Designing a nanobody against an RloB family protein

A glutamate on one helix of the target, an RloB family protein from an unclassified Bradyrhizobium, marks the spot where the starting nanobody's CDR2 and CDR3 loops meet. Around it, helices and strands present a mix of charged and hydrophobic side chains.

Target sequence: MELRPSTFMRVRRLRSRAQLSFATSIAFSNSEDGIENLLDDTRRRRAVRDPKRRFLVVCEGKNSEPAYLRALARWADIIIDVIAAAGTPEVIAKKAIEEATSRGVIGRRRAKLLWYERTDEVWAVFDRDEHKYYEEALRLCEQNGIGIGRSNPCFEVWIVLHFEDFHRPDDRDKVFDHLCNLCPGYEEGKGKKVDFDELLKNLNAAEERAEAQLAARSNEGSEHNPPSTTFFMLTRSVRRKTK

Starting nanobody: QVQLQESGGGLVAAGGSLRLSCAASGNISLIRTMGWYRQAPGKERELVASISKYGVTRYADSVKGRFTISRDNAKNTVYLAMASLKPEDTAVYYCAAINIFNEYWGFEDPEYYSYWGQGTQVTVSS

Folding the sequences together gives this model.
């Protein structure tokens, strides 16, 4: 099922080397006919890799975000690469920028990439943390075109919204306990036993509830106050063509 | 629910300066990013500059170093200081704003701007 990190690293390494090698090979093909044939062969060899829209999300890997994102990718029929980063929102943001740069989403390498090599969007997903790390993460992401899937106090706020409106300024522990009551399987493995495919049937309602929640916080003084989440912006971006 | 009112447009000689203002009113708590677009006759509307609620600014390449966007949150007003103006800067300039619900952080896509002003003419004579 899930490939080991070494297999994923090999695919990424081959993709990075294939990027350079592939771009060189295609760019220096003898003729336009030869270029066309080469591109056709490459597309057939890469059909399994599907040229679907591709998102990269950097988040803390021990939480439920990866499992949710895998379900979202299936639901939307897109590719979502998930990279774990331990630490503060600032560490997650910096990792997202590093990955965006290496994949040509930002910086001077973007113009050299072929359409099937490109990652379409990079997102940083993190919970509220210490004020200085949180604010710096926001600025770094915004400055570098990284999407921000922030939640206060935690990602579980977003999951609760799949069940109901939520406006209580509960701390992380209370939000977790509340979610466990709504979704008894959530406690085990931080949501690993949750059927997120079933939960995603409520995605439209969750997005509307998140929007109302964010509006309420902003009217009260700050969109960053708990409870709040911008994760719905990621899910809407994933659905882009349905806007 | 949000109204944007531009001011400060007019006629100016090449090399001159002009400062546009955009005042936001109504439900301003829902505004995240404000910016300026421009449209010359026969051309598409293009981003000139934007400034987010977090203070992040973006500029079109054609105006970098000549235009400065700034924001006065107490007055809910955004300013575009334009210097070293060229005839090619002649256009109708529109104030625009993104609400806090939009997912795009690149500030470049007019589809994500929910609110638009009526526009103010800037004409740069040669």
């Amino acid at each position: 099922m899930e490939l080991r990190p070494s297999t994923f690293m090999r695919v990424r390494r081959l993709r990075s080397r294939a990027q350079l090698s592939f771009a060189t090979s295609i760019a220096f093909s003898n003729s336009e006919d030869g270029i066309e044939n080469l591109l056709d062969d490459t597309r057939r060899r890469r059909a399994v890799r599907d040229p679907k829209r591709r998102f990269l999300v950097v988040c803390e890997g021990k939480n439920s975000e990866p499992a949710y994102l895998r379900a979202l990718a299936r639901w939307a029929d897109i590719i979502i690469d998930v990279i774990a980063a331990a630490g503060t929102p600032e560490v997650i943001a910096k990792k997202a920028i590093e990955e965006a740069t290496s994949r040509g989403v930002i910086g001077r390498r973007r113009a050299k990439l072929l359409w099937y090599e490109r990652t379409d969007e990079v997102w940083a997903v993190f919970d509220r943390d210490e004020h200085k790390y949180y604010e710096e993460a926001l600025r770094l992401c915004e400055q570098n075109g990284i999407g921000i899937g922030r939640s206060n106090p935690c990602f579980e706020v977003w999951i609760v919204l799949h069940f109901e409106d939520f406006h209580r300024p509960d701390d992380r522990d209370k939000v977790f306990d509340h979610l466990c009551n709504l979704c008894p399987g959530y406690e085990e493995g931080k949501g690993k036993k949750v059927d997120f495919d079933e939960l995603l049937k409520n995605l439209n309602a969750a997005e509307e509830r998140a929007e109302a929640q964010l509006a309420a916080r902003s009217n009260e003084g700050s969109e960053h106050n708990p409870p709040s989440t911008t994760f719905f912006m990621l899910t809407r971006s994933v659905r882009r063509k349905t806007k | 629910q949000v109204q944007l009112q531009e001011s400060g447009g007019g006629l100016v000689a090449a090399g001159g300066s002009l400062r546009l203002s955009c005042a936001a009113s109504g439900n301003i708590s829902l505004i995240r990013t404000m910016g300026w677009y421009r449209q010359a006759p026969g051309k598409e509307r293009e981003l000139v500059a934007s400034i987010s609620k977090y203070g992040v600014t973006r500029y079109a390449d054609s105006v970098k170093g000549r235009f400065t966007i700034s924001r006065d949150n107490a007055k809910n007003t955004v300013y575009l200081a334009m210097a070293s103006l060229k005839p090619e800067d002649t256009a109708v300039y529109y104030c625009a704003a993104i609400n806090i619900f939009n997912e795009y952080w690149g500030f470049e896509d007019p589809e994500y701007y929910s609110y638009w002003g009526q526009g103010t003419q800037v004409t740069v004579s040669s």

All structures and binding effects here are computed, not measured, and may be mistaken. Nanobody numbering is sequential and follows no antibody scheme. Residues belong to the nanobody unless marked as the target's. Each mutant is built on and compared with the working design, the best so far.

1. Is predicted binding impaired by R58K+F101R+E111D? Yes, severely, and no reliable pose emerges. In the starting design, R58 in CDR2 hydrogen-bonds to the backbone of target E142 and Q143. In CDR3, E111 forms a salt bridge with target K243, and F101 rests against target E211, L214, A215 and F232. Putting a charge on that largely hydrophobic patch is a plausible cause, since the other substitutions are conservative.

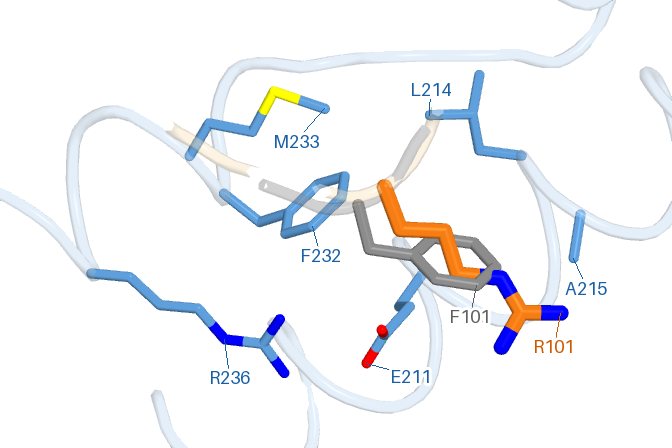
F101R beside target E211, L214, A215 and F232, with the old side chain gray, the new one orange and target residues blue. In every panel, a dashed line is a polar contact in that particular model; the text goes by what most predictions agree on, which may be fewer bonds.

2. Is L30V+S52I a gain, a loss or neutral for predicted binding? A large loss, with no dependable placement on the target. L30 in CDR1 only grazes target A215, whereas S52 in CDR2 hydrogen-bonds to target E142. Isoleucine is bulkier and has no hydroxyl to offer that glutamate, which may explain the result.

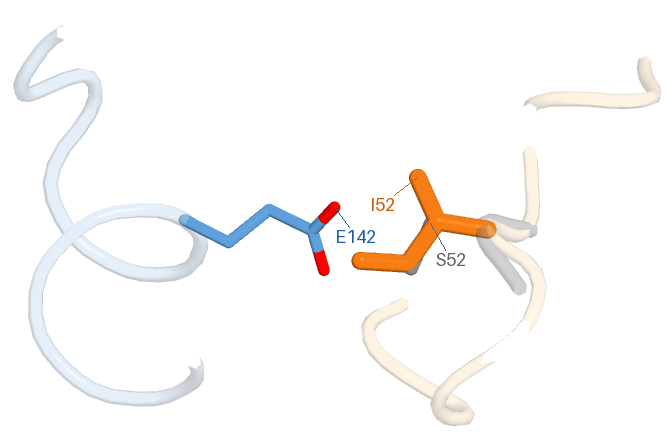
S52I near target E142, with the mutant laid onto the earlier pose.

3. Does S52H+Y54K hurt modelled binding? Yes, badly, and the pose becomes uncertain. The substitutions remove both the serine that bonds to target E142 and the CDR2 tyrosine that lies against target E142 and hydrogen-bonds to target H224. Lysine might seem suited to an acidic neighbor, but histidine may be too large for position 52.

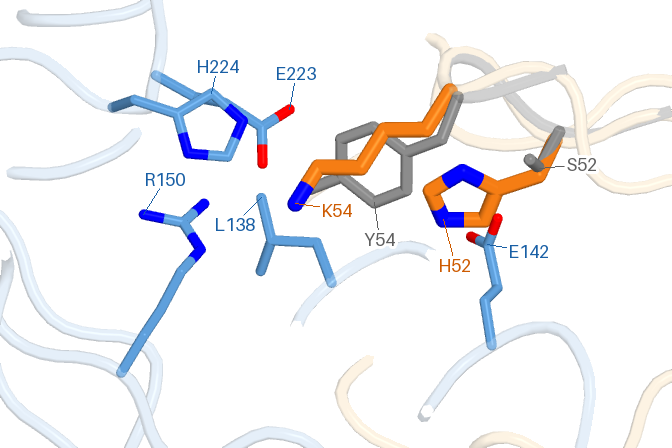
Y54K and S52H near target E142 and H224, with the mutant laid onto the earlier pose.

4. Is binding expected to be impaired by S29G+F101Y+E103K? Yes, it is, and the nanobody shifts. G29 in CDR1 keeps the backbone hydrogen bond to target S218 but loses serine's bond to target N219. Y101 gives up target A215. In CDR3, E103 lies along target M233, R236 and S237, whereas K103 contacts target W123 and S237 and pairs with target E121. That new salt bridge apparently cannot offset the losses.

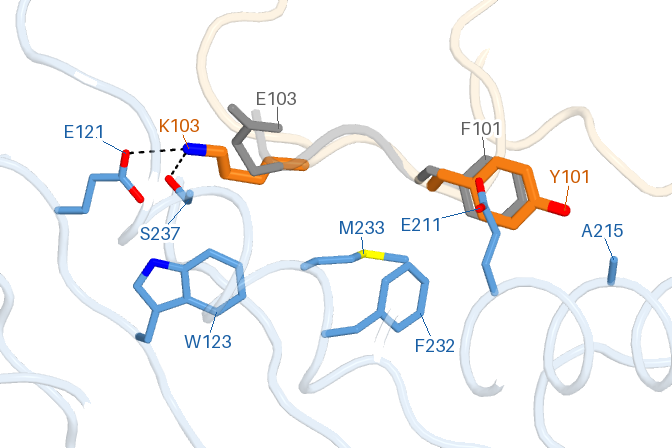
E103K and F101Y among target E121, W123, E211 and S237, with the old binder laid onto the new pose.

5. Does S29Q+E108M count as a gain, a loss or neutral for computed binding? A gain, and this becomes the working design. Q29 keeps the hydrogen bonds to target S218 and N219, and its longer side chain also packs against both. Position 108 in CDR3 has no lasting contact before or after. As the pose adjusts, I100 reaches target E223 and Y104 engages target I148 and R150, while R58, E103 and W105 shed some contacts. Glutamine's reach may help, though neither substitution is tested alone.

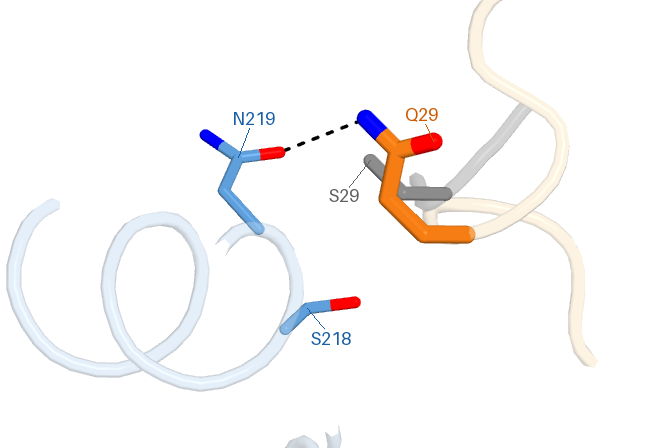
S29Q beside target S218 and N219.

6. Does R58K+G106E hurt predicted binding? Yes, it does. K58 retains arginine's hydrogen bond to the backbone of target Q143, and E106 in CDR3 touches target M9 where glycine had no steady partner. The pose moves, bringing Y112 onto target R240 but E103 close to target E121. Repulsion between those acids, or the loss of glycine's flexibility, could be the cost.

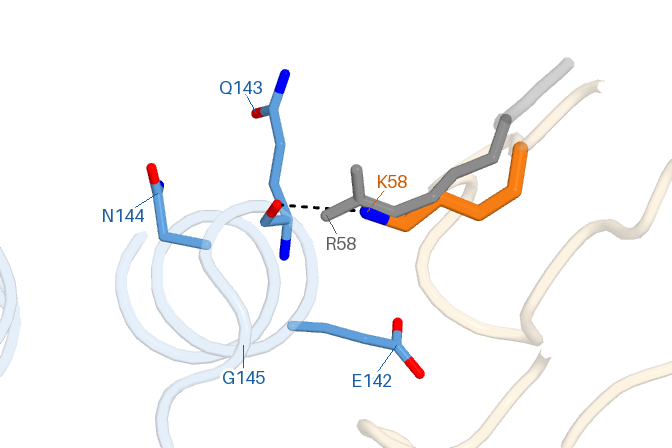
R58K beside target E142, Q143, N144 and G145.

7. Is modelled binding impaired by F101I+Y104I+E111K? Yes, greatly, leaving no trustworthy pose. In the working design, F101 covers target E211, L214 and A215, while Y104 leans on target I148 and hydrogen-bonds to target R150. Isoleucine supplies neither a broad ring nor a hydroxyl, which may matter more than reversing the charge of E111, currently without a steady partner.

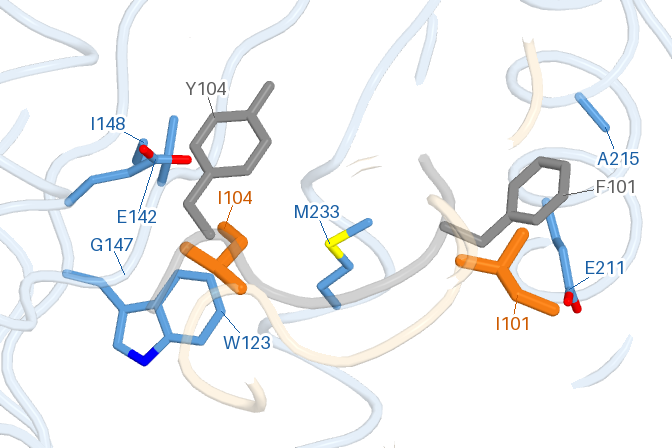
Y104I and F101I among target W123, I148, E211 and A215.

8. Is Q29S+E103Y+W105Y a gain, a loss or neutral for expected binding? A loss, with a shifted pose. S29 keeps its hydrogen bonds but no longer packs against target N219. E103 touches target W123 and forms a salt bridge with target R240, whereas Y103 finds no stable contact. Shrinking the CDR3 ring at 105 trades target E121 and G145 for target W123. Any of these changes could contribute.

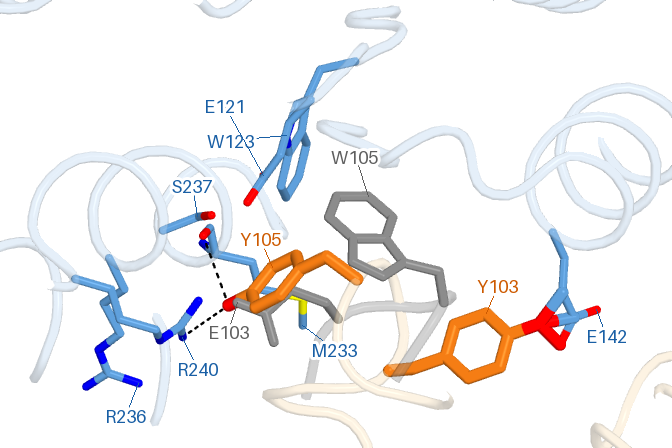
W105Y and E103Y among target E121, W123, M233 and R240.

9. Does Y54W+F101Y hurt computed binding? Yes, sharply, and the nanobody cannot be placed with confidence. Beforehand, Y54 sits against target L138 and R139 and hydrogen-bonds to target H224, while F101 occupies the patch around target L214. Y101 still allows a pose in mutant 4, so the bulky tryptophan, alone or in combination, is the likelier problem.

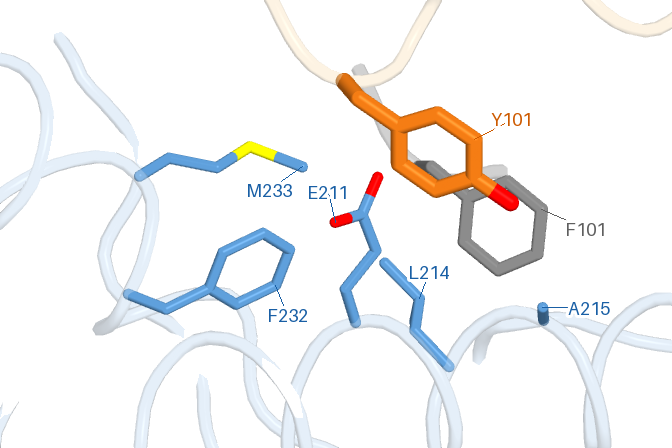
F101Y beside target E211, L214, A215 and F232.

10. Is predicted binding impaired by Y54T+I100A+Y104T? Yes, heavily, with no reliable pose. Every side chain gets smaller. Alanine probably cannot span target L214 and E223 as I100 does from CDR3, and the threonines likely hold their hydroxyls too near the backbone to replace the tyrosines' bonds to target H224 and R150.

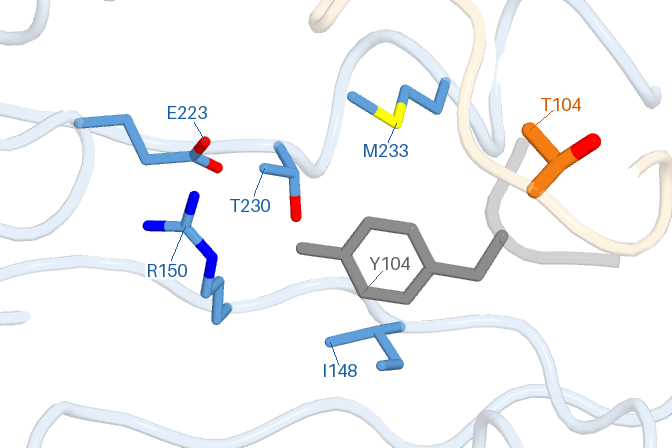
Y104T near target I148 and R150, with the mutant laid onto the earlier pose.

11. Is N102S+E111D+S114N a gain, a loss or neutral for modelled binding? A large gain, and all these CDR3 substitutions enter the working design. Their own contacts do not explain it: position 102 still only brushes target M233, and 111 and 114 have no steady partners before or after. The effect may be indirect, through loop shape. In the shifted pose, E103 meets target M233 and S237, W105 trades target E121 for target I148, and Y104 leaves target I148 and R150.

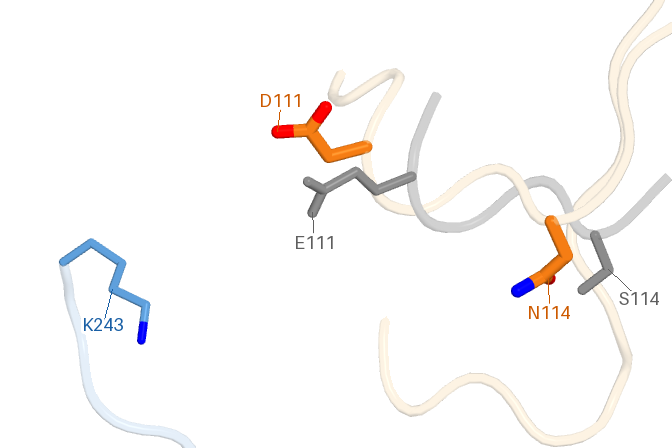
E111D and S114N with target K243.

12. Does S102G+Y104F hurt predicted binding? Yes, a great deal. G102 loses the faint touch on target M233. F104 settles against target W123, G147, I148 and M233, where the tyrosine had no lasting contact. However, W105 loses target I148 and M233, and E103 also loses target M233. The phenylalanine may be displacing its neighbors, and glycine may loosen the loop.

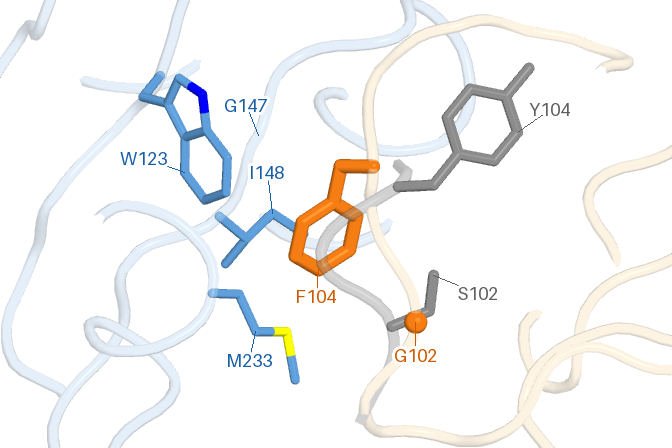
Y104F and S102G beside target W123, G147, I148 and M233.

13. Is computed binding impaired by K53R+R58L+I100R? Yes, drastically, and no convincing pose remains. Arginine could in principle keep the salt bridge from K53 in CDR2 to target E223. But leucine's side chain cannot replace R58's hydrogen bond to the backbone of target Q143, and R100 puts a long, charged group where isoleucine fits against target L214 and E223. Either could be responsible.

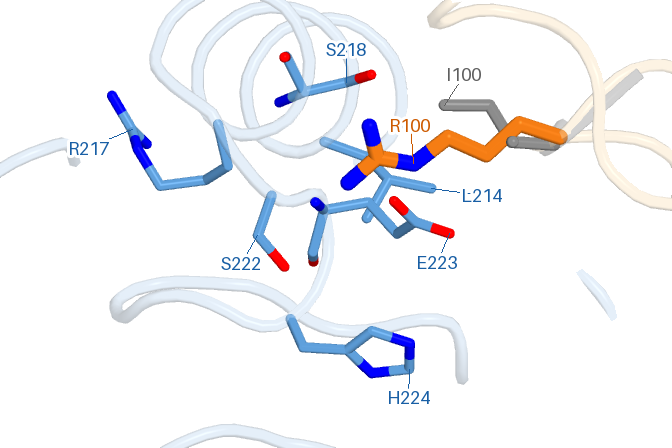
I100R near target L214, R217 and E223, with the mutant laid onto the earlier pose.

14. Is L30H+Y54N+R58K a gain, a loss or neutral for predicted binding? A gain, making this the working design. H30 hydrogen-bonds to target N219, where leucine only skimmed target S218. N54 gives up tyrosine's contacts with target L138 and H224 but stays against target E142 and adds a hydrogen bond to it. K58 keeps the backbone bond to target Q143 and also packs there. Together these contacts seem to outweigh I100 slipping off target L214 as the pose moves.

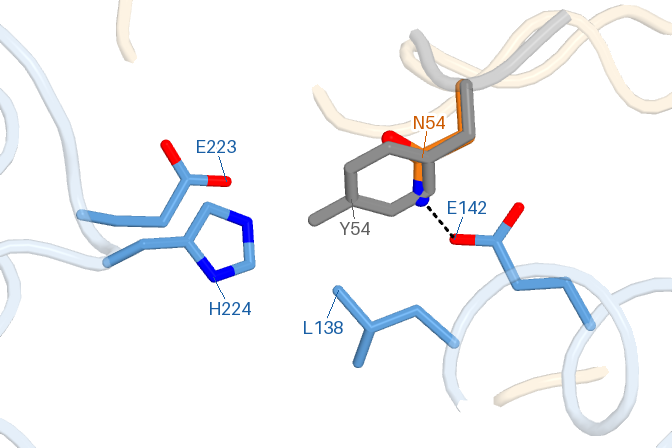
Y54N among target L138, E142, E223 and H224.

15. Does I100V+D109S+Y112P hurt modelled binding? Yes, severely, with no dependable pose. Valine shortens the side chain that meets target E223, and proline removes the tyrosine that lies against and hydrogen-bonds to target R240. D109 has no steady contact to lose. Proline also restricts the backbone, so it may distort CDR3.

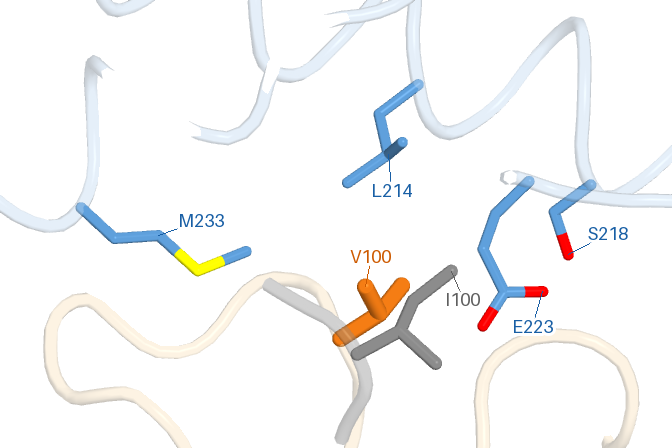
I100V near target L214, S218 and E223, with the mutant laid onto the earlier pose.

16. Is predicted binding impaired by E103Y+M108E? No, it is essentially preserved, and the working design stays as it is. Y103 lies along target M233, R236, S237 and R240, but glutamate's salt bridge to target R240 disappears, as does Y112's hydrogen bond to that arginine. Position 108 still has no steady contact. Broader packing may roughly balance the lost polar interactions.

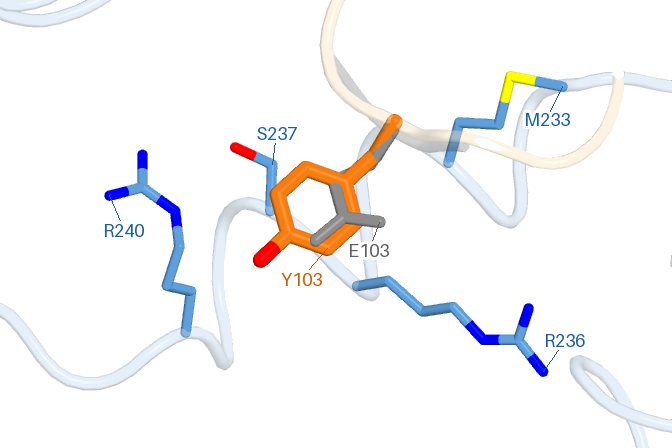
E103Y beside target M233, R236, S237 and R240.

The best design overall is mutant 14, which differs from the start by S29Q+L30H+Y54N+R58K+N102S+E108M+E111D+S114N. Its interface is modelled with confidence, and its predicted binding is far better than the starting nanobody's.

Final sequence: QVQLQESGGGLVAAGGSLRLSCAASGNIQHIRTMGWYRQAPGKERELVASISKNGVTKYADSVKGRFTISRDNAKNTVYLAMASLKPEDTAVYYCAAINIFSEYWGFMDPDYYNYWGQGTQVTVSS

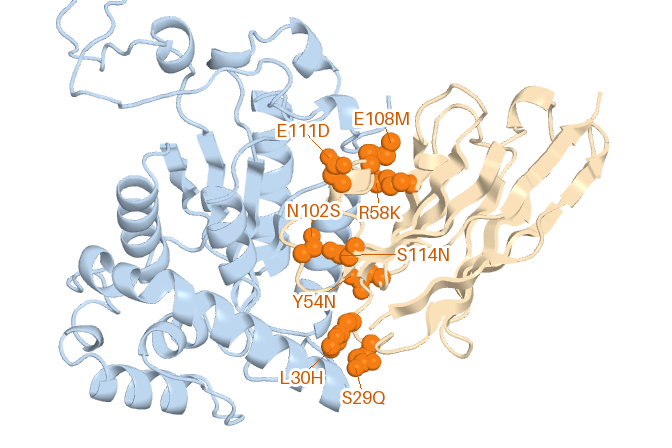
The final complex, with the target pale blue, the nanobody pale orange and side chains that differ from the start as orange spheres.

Against this target, the predictions favor hydrogen-bonding side chains in CDR1 and CDR2: Q29 and H30 at target S218 and N219, and compact S52 and N54 at target E142, with V56 packed alongside. K53 supplies a positive charge for target E223, and position 58 suits a long hydrogen-bond donor, lysine or arginine, for the backbone of target Q143.

In CDR3, they favor phenylalanine at 101 against target E211, L214 and A215, isoleucine at 100 against target E223, and tryptophan at 105 across target W123, I148 and M233. E103 and Y112 meet target R240, although tyrosine at 103 is tolerated in one combination, and D111 pairs with target K243 in the final model. Positions with little direct contact also deserve attention, as mutant 11 suggests.

The predictions disfavor mutants that enlarge S52, replace F101 or I100, substitute Y104, or put proline at 112. Because these substitutions always come with others, each warning is an inference, and any new contact should be weighed against those it displaces.